User: The target is an SseB protein N-terminal domain-containing protein from Nocardioidaceae, and the binder is a 79-residue minibinder.

Target sequence: MSAAEVRQALADAASTVEGITCFPYYKQMTKPGGACVRKDRTEYPNDFGGVNTWQVVVILPQDQAAAEKFMDEKTPLLVAALSPEMRVTEAYPTVTVLPDGGSAVNTVLIQGNREEE

Starting design: MPPRRRVLLFDLSAFESPTAAELESIAREALAKLPPGIDVRVTLDFDTPSMRDFTPREQARLRRNIERIVREALRAKRQ

Predicted complex (target, then binder):
């Protein structure tokens, strides 16, 4: 599959979770449950094929208690929904810097690997 | 269950139409301001529209430079 097709597959899979709207490319959002797919790093251990690191970055409620409840409910569902499309390796809370460089939002990062051919 | 270290996610590829030099400068400035004890994860997604003007050689060079900037900044924070 092409990178564009993987992005769409990951976005569609994440979007099956209630309250999650995931885009295949970066979109600046503030609404909890908004998400996007990122392709971070490609490793080439030989001359054929690579391993891509894929990320789904999901915006949390900014109130801390609400963020914790959201993560408890949604993170397992997202991991389950994404697992057919990539080998999920990590899921943990992050603070994402916005493009203005001075603001940040609470997010959860779900990361996985997928072989590329 | 110990408290997790806070992880800052810094998606450099989210900036609109940057040059490589601008991205390196942004990374240096942001990382210089971080307090000790915070981990940093940098994302470079070269398939995005904002990054499509980089050639493969420029992408590889930028990735290496950003990785070096991050390593140096995190090493300095350990001291």
């Amino acid at each position: 599959m092409s990178a564009a097709e993987v992005r769409q597959a990951l976005a569609d899979a994440a979007s099956t979770v209630e309250g999650i709207t995931c885009f295949p490319y970066y979109k600046q959002m503030t609404k909890p449950g908004g998400a996007c797919v990122r392709k971070d790093r490609t490793e080439y251990p030989n001359d054929f094929g690579g391993v891509n690191t894929w990320q789904v970055v999901v915006i949390l409620p900014q109130d801390q208690a609400a963020a914790e409840k959201f993560m408890d409910e949604k993170t397992p569902l997202l991991v389950a929904a994404l697992s057919p499309e990539m080998r999920v390796t990590e899921a943990y809370p992050t603070v994402t810097v916005l493009p203005d460089g001075g603001s940040a939002v609470n997010t959860v990062l779900i990361q996985g690997n997928r072989e590329e051919e | 269950m110990p408290p997790r270290r806070r992880v800052l996610l810094f998606d450099l590829s989210a900036f609109e139409s940057p040059t490589a030099a601008e991205l390196e400068s942004i990374a240096r400035e942001a990382l210089a301001k971080l307090p000790p004890g915070i981990d940093v994860r940098v994302t470079l997604d070269f398939d995005t529209p904002s990054m499509r003007d980089f050639t493969p050689r420029e992408q590889a060079r930028l990735r290496r430079n950003i990785e070096r900037i991050v390593r140096e900044a995190l090493r300095a924070k350990r001291q």

How does this design sit on the target?

Reply: Its first strand pairs with a target strand, with binder V7 and L9 making backbone hydrogen bonds along target V95 and V97. Its second strand and the following loop lie across a charged patch formed by target R7, R38, K39 and D40. All structures and binding effects here are inferred by computation, not measured. Each trial is compared with the template, meaning the best design so far.

User: Trial 1 is R4M/S13E, in the binder's loops. R4 rests against target Y92, and S13 hydrogen-bonds to target R38. What happens?

Reply: The variant ranks lower than the starting design. It has no reliably predicted pose, so its new contacts are unknown. Either substitution could be responsible, since each replaces a side chain that meets the target.

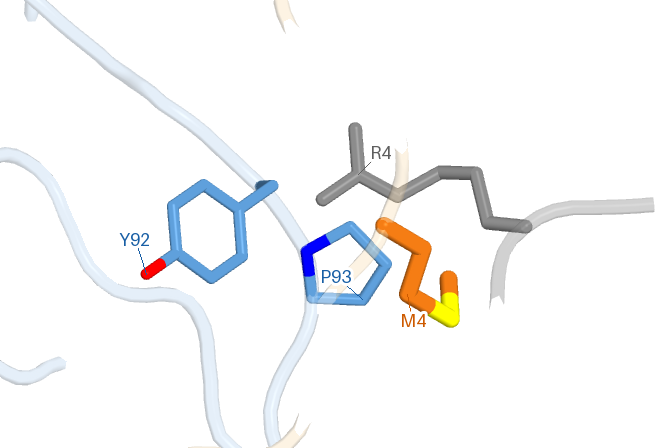
R4M is overlaid on the template's pose near target Y92 and P93, with the old side chain gray, the new one orange and target residues blue. Only one of the repeated predictions is pictured each time, with dashes for its possible hydrogen bonds; some don't hold up in repeat predictions, and the text doesn't count them.

User: Trial 2 is D11L/P49W. D11, on the binder's first strand, forms a salt bridge with target R38, while loop residue P49 has no steady contact.

Reply: This is a large predicted loss, and the binder's placement is uncertain. Leucine cannot pair with arginine's charge, which may explain it, though the bulky tryptophan could also disturb its loop.

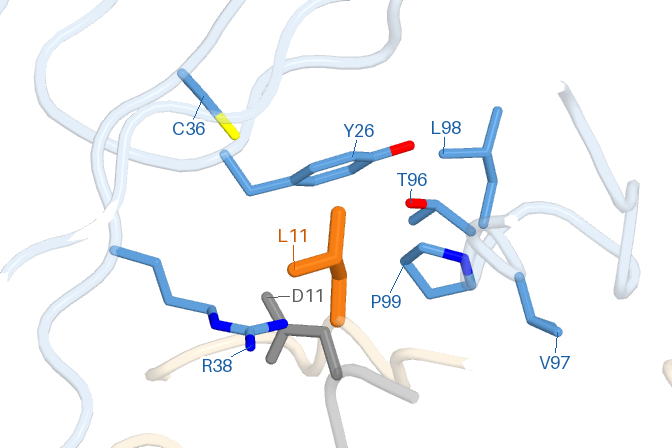
D11L is shown with target Y26, R38 and T96.

User: Trial 3 is T48D. Binder T48 sits in a loop and only grazes target R38.

Reply: It ranks higher and becomes the template. D48 forms a salt bridge with target R38, and binder P49 now rests on target Y25, although binder D47 loses its bridge to target R7. The likely benefit is that a marginal contact becomes a charge pair.

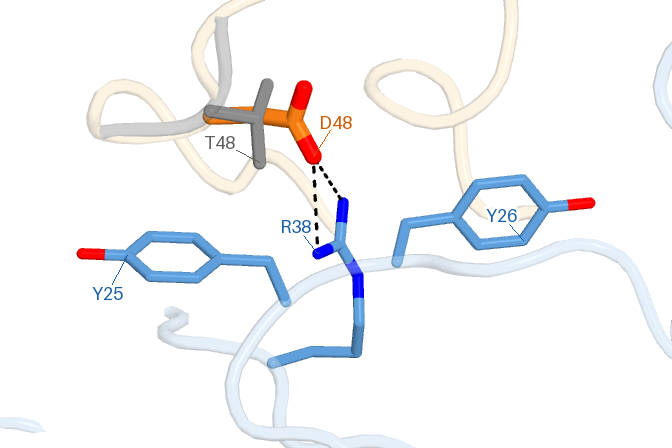
T48D appears beside target Y25, Y26 and R38.

User: Trial 4 is D47P/R63N. In this template, loop residue D47 pairs with target K39. R63, on the binder's second helix, bridges to target D40 and leans on target R41.

Reply: The variant is expected to be a much weaker binder, with no dependable pose. Both substitutions remove a charged partner, and proline also restricts the backbone, but their effects cannot be separated.

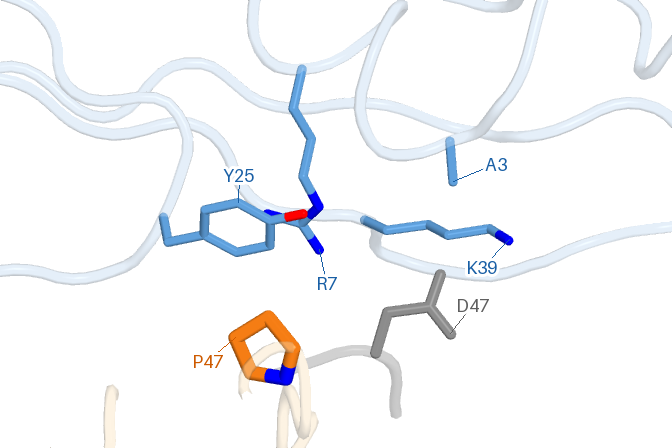
D47P is shown near target R7, Y25 and K39.

User: Trial 5 is F15L/D45Y, both in binder loops. F15 lies against target P99. D45 forms salt bridges with target R7 and R38, nestles against R38 and K39, and hydrogen-bonds to the K39 backbone.

Reply: It ranks far lower, and no clear binding arrangement emerges. A large neutral ring seems poorly suited to aspartate's place among positive charges, though F15L may contribute too.

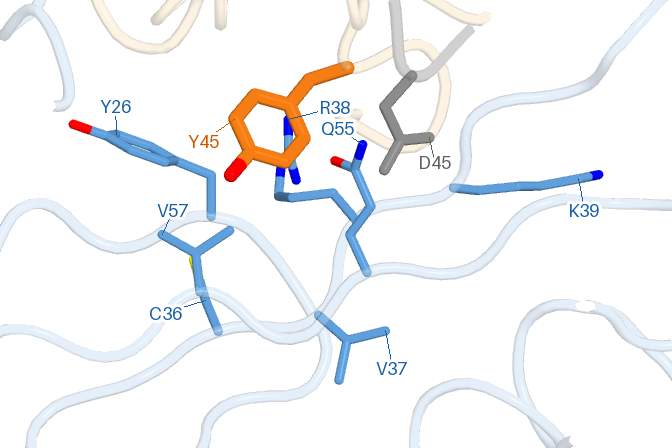
D45Y is laid onto the template's pose beside target V37, R38 and K39.

User: What about trial 6, L9G/D47W? Binder L9 sits in the paired strand, its side chain against target V57, T94 and T96. Binder D47 pairs with target K39.

Reply: The predicted loss is large, and the new contacts cannot be assigned. Glycine removes the side chain and tends to loosen strands, while tryptophan removes a negative charge. Either could be costly.

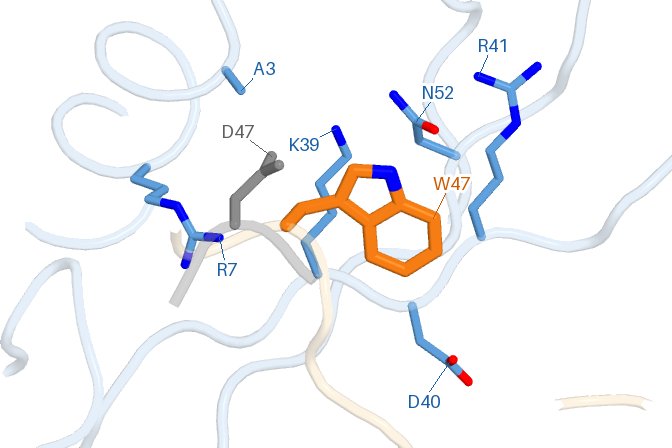
D47W is overlaid on the template's pose near target A3, R7 and K39.

User: Trial 7 is D45E/R63D. Binder D45 bridges to target R7 and R38, and binder R63 to target D40.

Reply: This pair ranks far below the template, without a trustworthy pose. Glutamate keeps the charge but extends its reach, and R63D may put like charges together at target D40. The trial does not show which matters more.

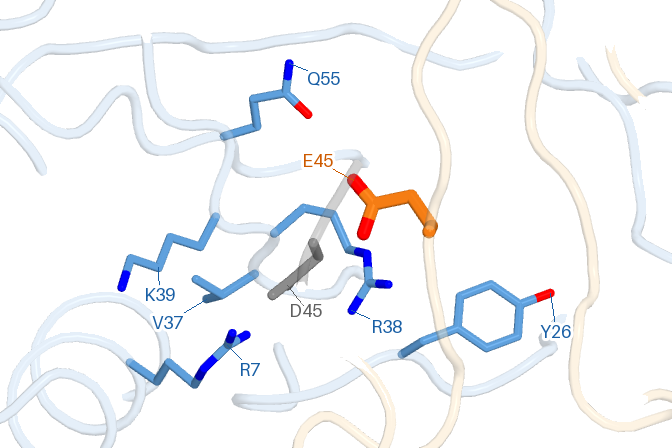
D45E is placed on the template's pose among target R7, R38 and K39.

User: Trial 8 is F10L/F15Y. F10, on the binder's first strand, touches target V97, and loop residue F15 touches target P99.

Reply: The result is a predicted gain, so both substitutions join T48D in the template. L10 and Y15 keep the same partners, and binder S13 adds a backbone hydrogen bond to target R38. A subtly better fit of strand and loop is plausible, but neither substitution can be credited alone.

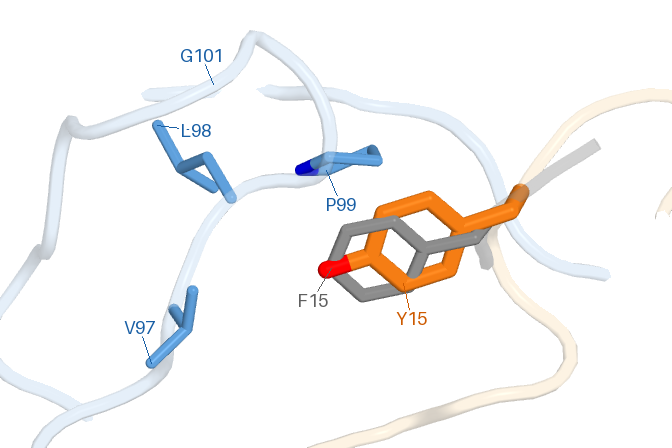
F15Y is shown with target V97, L98, P99 and G101.

User: Trial 9 is L9W, at the binder strand position that rests on target V57, T94 and T96.

Reply: Much weaker binding is expected, and the pose is unresolved. Tryptophan is hydrophobic like leucine, but it is probably too large to fit while the backbones stay paired.

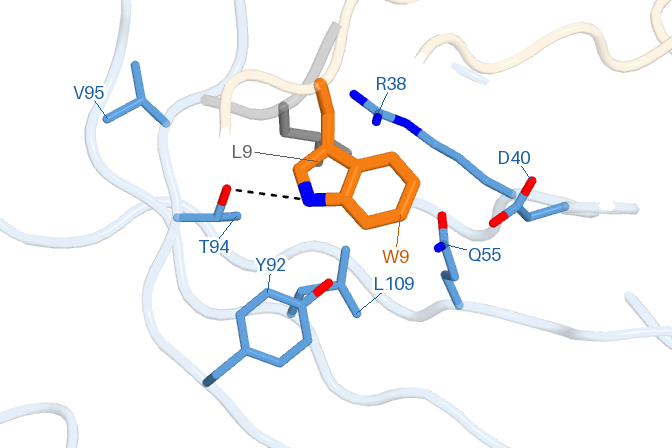
L9W appears with target R38, Q55, T94 and V95.

User: Trial 10 is L10P/D45P. Binder L10 contacts target V97, and binder D45 engages target R7, R38 and K39.

Reply: It ranks far lower, with no convincing placement. Proline lacks a backbone amide hydrogen and suits strands poorly, so L10P may distort the first strand. D45P also removes the charge behind the salt bridges, leaving two possible causes.

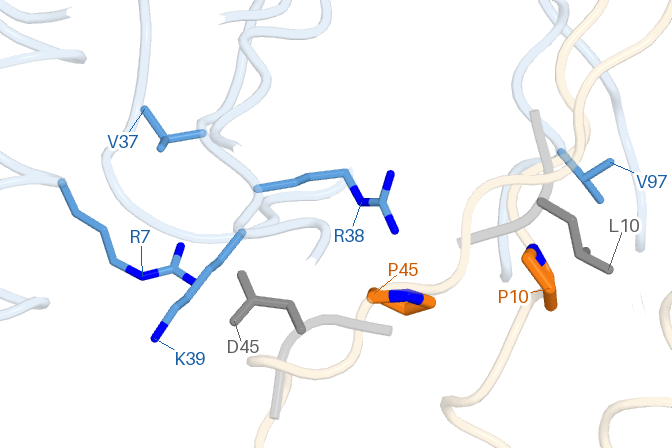
D45P and L10P are shown with target R7, R38, K39 and V97.

User: Trial 11 is L44R/D47W, within one binder loop. The L44 backbone hydrogen-bonds to target D40, and D47 pairs with target K39.

Reply: A large predicted loss follows, and the contacts are uncertain. Together the substitutions make the loop bulkier and less negative, which may suit the target's nearby positive residues poorly. D47W has only appeared with another substitution, so its own cost is unknown.

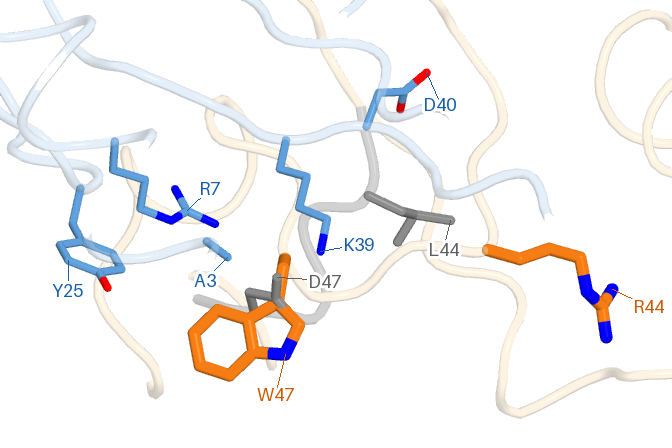
D47W and L44R are overlaid on the template's pose near target R7, K39 and D40.

User: Trial 12 is Y15S. The ring of binder Y15 lies against target P99.

Reply: This one ranks lower. S15 hardly reaches target P99, and binder R63 loses a hydrogen bond to the backbone of target D40. Aromatic rings stack well on proline, and serine is probably too small to supply that surface.

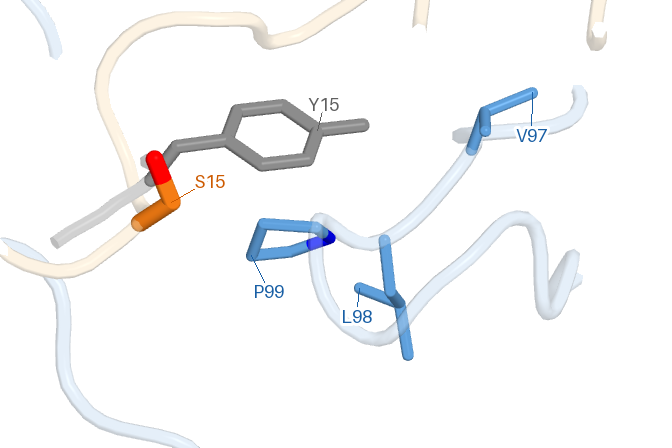
Y15S is shown beside target V97, L98 and P99.

User: Trial 13 is D45Y alone, replacing the binder aspartate that meets target R7, R38 and K39.

Reply: The variant is expected to bind much more weakly and cannot be placed reliably. D45Y is therefore damaging in the predictions even without F15L, probably through lost charge, added bulk or both.

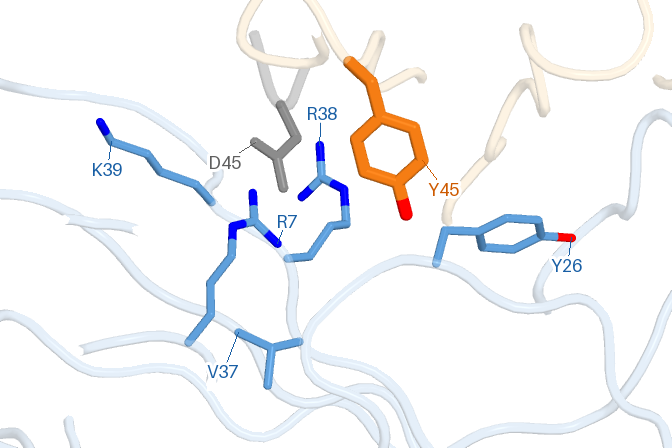
D45Y appears among target R7, Y26, R38 and K39.

User: Trial 14 is R41N. The binder's R41, on its second strand, hydrogen-bonds to target Q111.

Reply: It ranks far lower, leaving no clear pose. Asparagine can form hydrogen bonds but may be too short to reach target Q111. That contact alone does not readily explain so large an effect.

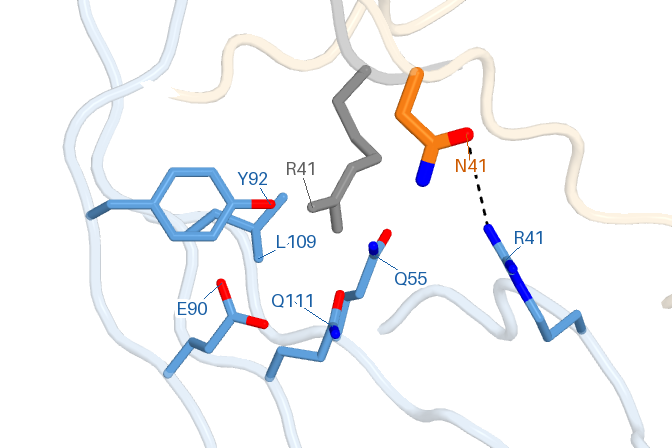
Binder R41N is shown with target E90, Y92 and Q111.

User: Trial 15 is V7L/L9W, both in the binder's paired strand. V7 rests on target Y92 and T94, and L9 on target V57, T94 and T96.

Reply: This is a large predicted loss, with the binding arrangement undetermined. L9W already ranks far lower alone, so crowding there may be enough. V7L does not rescue it, and its own effect remains unknown.

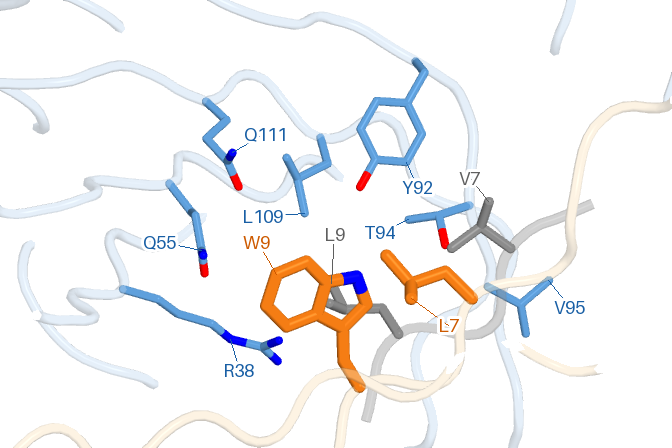
L9W and V7L appear with target Y92, T94 and V95.

User: Trial 16 is D48N. Binder D48 forms a salt bridge from its loop to target R38.

Reply: The variant ranks far below the template. N48 only brushes target R7, Y25, Y26 and R38. Binder L10 and T43 lose their packing on target V97 and Q55, respectively, and binder S13 loses its backbone bond to target R38. Asparagine is about aspartate's size but neutral, like the original threonine, so charge seems to be what counts here.

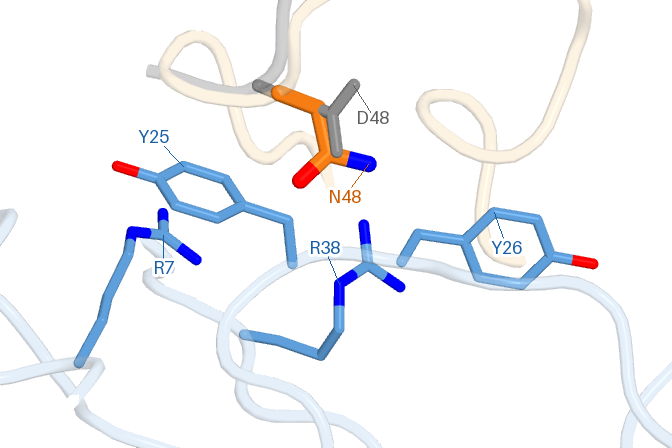
D48N is shown with target R7, Y25, Y26 and R38.

User: Trial 17 is L8V/D11Y, on the binder's first strand. L8 touches target V95 and V97, and D11 pairs with target R38.

Reply: It is expected to be a much weaker binder. V8 touches only target V95. Y11 lies against target R38, V57 and T96 and pairs its backbone with V97. Binder V7 trades packing on target T94 for a backbone hydrogen bond, and binder L9 loses its packing on target V57 and T94. The new contacts apparently cannot offset the lost salt bridge and packing, though neither substitution is isolated.

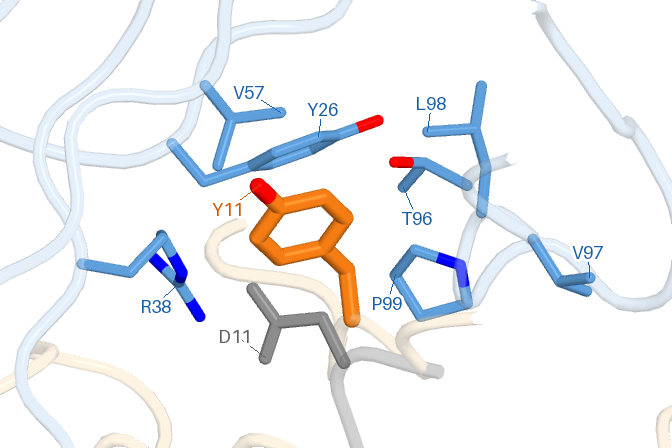
D11Y appears with target R38, V57, T96 and V97.

User: Trial 19... rather, trial 18 is D45E alone. Binder D45 bridges to target R7 and R38 and bonds to the backbone of target K39.

Reply: The predicted loss is large, and no reliable pose is found. Since the charge is unchanged, the extra methylene probably misplaces the carboxylate. Taken with D45Y, this suggests the site needs both a negative charge and a short reach.

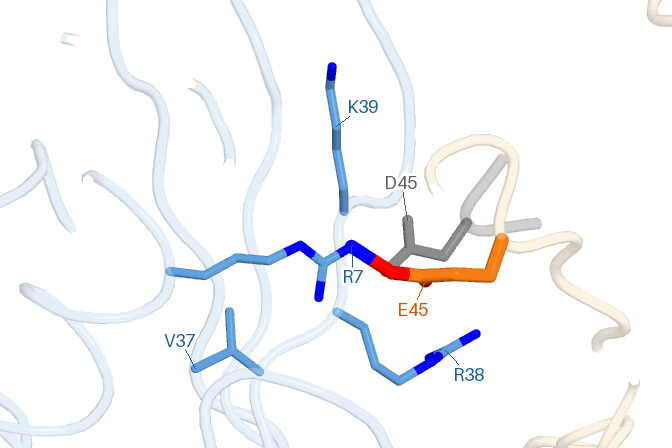
D45E is shown beside target R7, V37, R38 and K39.

User: Trial 19 is L8A/K33R. Binder L8 rests on target V95 and V97, while K33, on the binder's first helix, has no steady contact.

Reply: It ranks higher, and both substitutions enter the template. A8 only skims target V95, while R33 hydrogen-bonds to the backbone of target G101. The new bond may outweigh the lost packing, or alanine may itself fit better; the pair leaves that open.

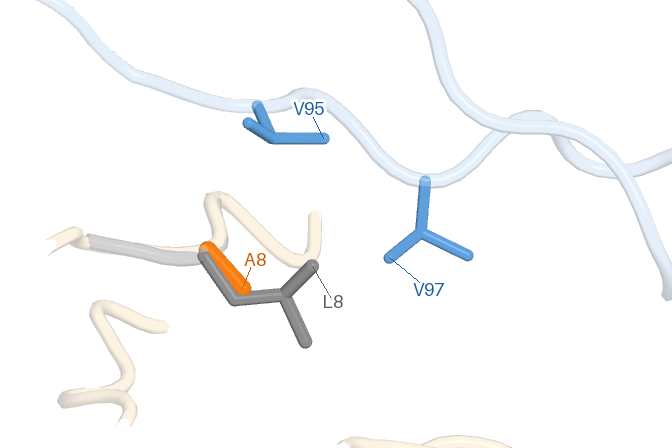
L8A is shown with target V95 and V97.

User: Which design is best overall?

Reply: The design carrying L8A/F10L/F15Y/K33R/T48D ranks far higher than the start, and its interface is predicted with confidence.

Final design: MPPRRRVALLDLSAYESPTAAELESIAREALARLPPGIDVRVTLDFDDPSMRDFTPREQARLRRNIERIVREALRAKRQ

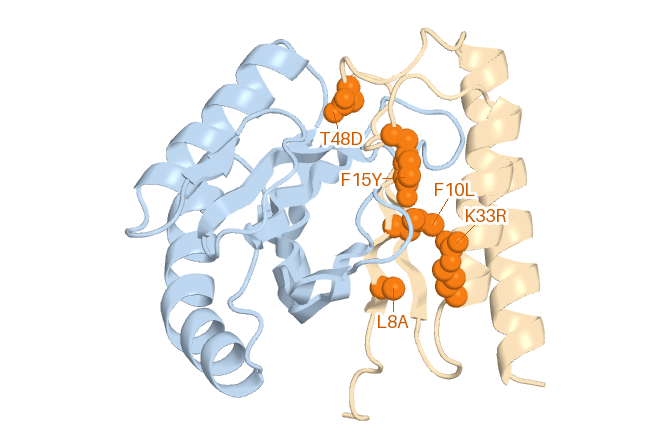
The whole final complex shows the target in pale blue and the binder in pale orange, with side chains that differ from the start as orange spheres.

User: What does this target want from a binder?

Reply: The predictions favor a strand paired along target V95 and V97, carrying moderately sized hydrophobic side chains: binder V7 against target Y92 and T94, L9 against target V57, T94 and T96, and L10 against target V97. An aromatic residue at binder position 15 suits target P99, while position 8 can be small, at least alongside R33, which reaches the backbone of target G101.

They also favor aspartates facing the target's positive patch. Binder D11, D45 and D48 surround target R38, with D45 also reaching target R7 and D47 pairing with target K39. The evidence is clearest for D45 and D48, each substituted alone. Binder R41, which meets target Q111, is also worth keeping.

The predictions argue against lengthening or neutralizing binder D45, neutralizing D48, placing tryptophan at position 9 and shrinking position 15 to serine. Glycine or proline in the paired strand, and replacing binder D11, D47 or R63, also look unfavorable, though that evidence comes only from combined substitutions.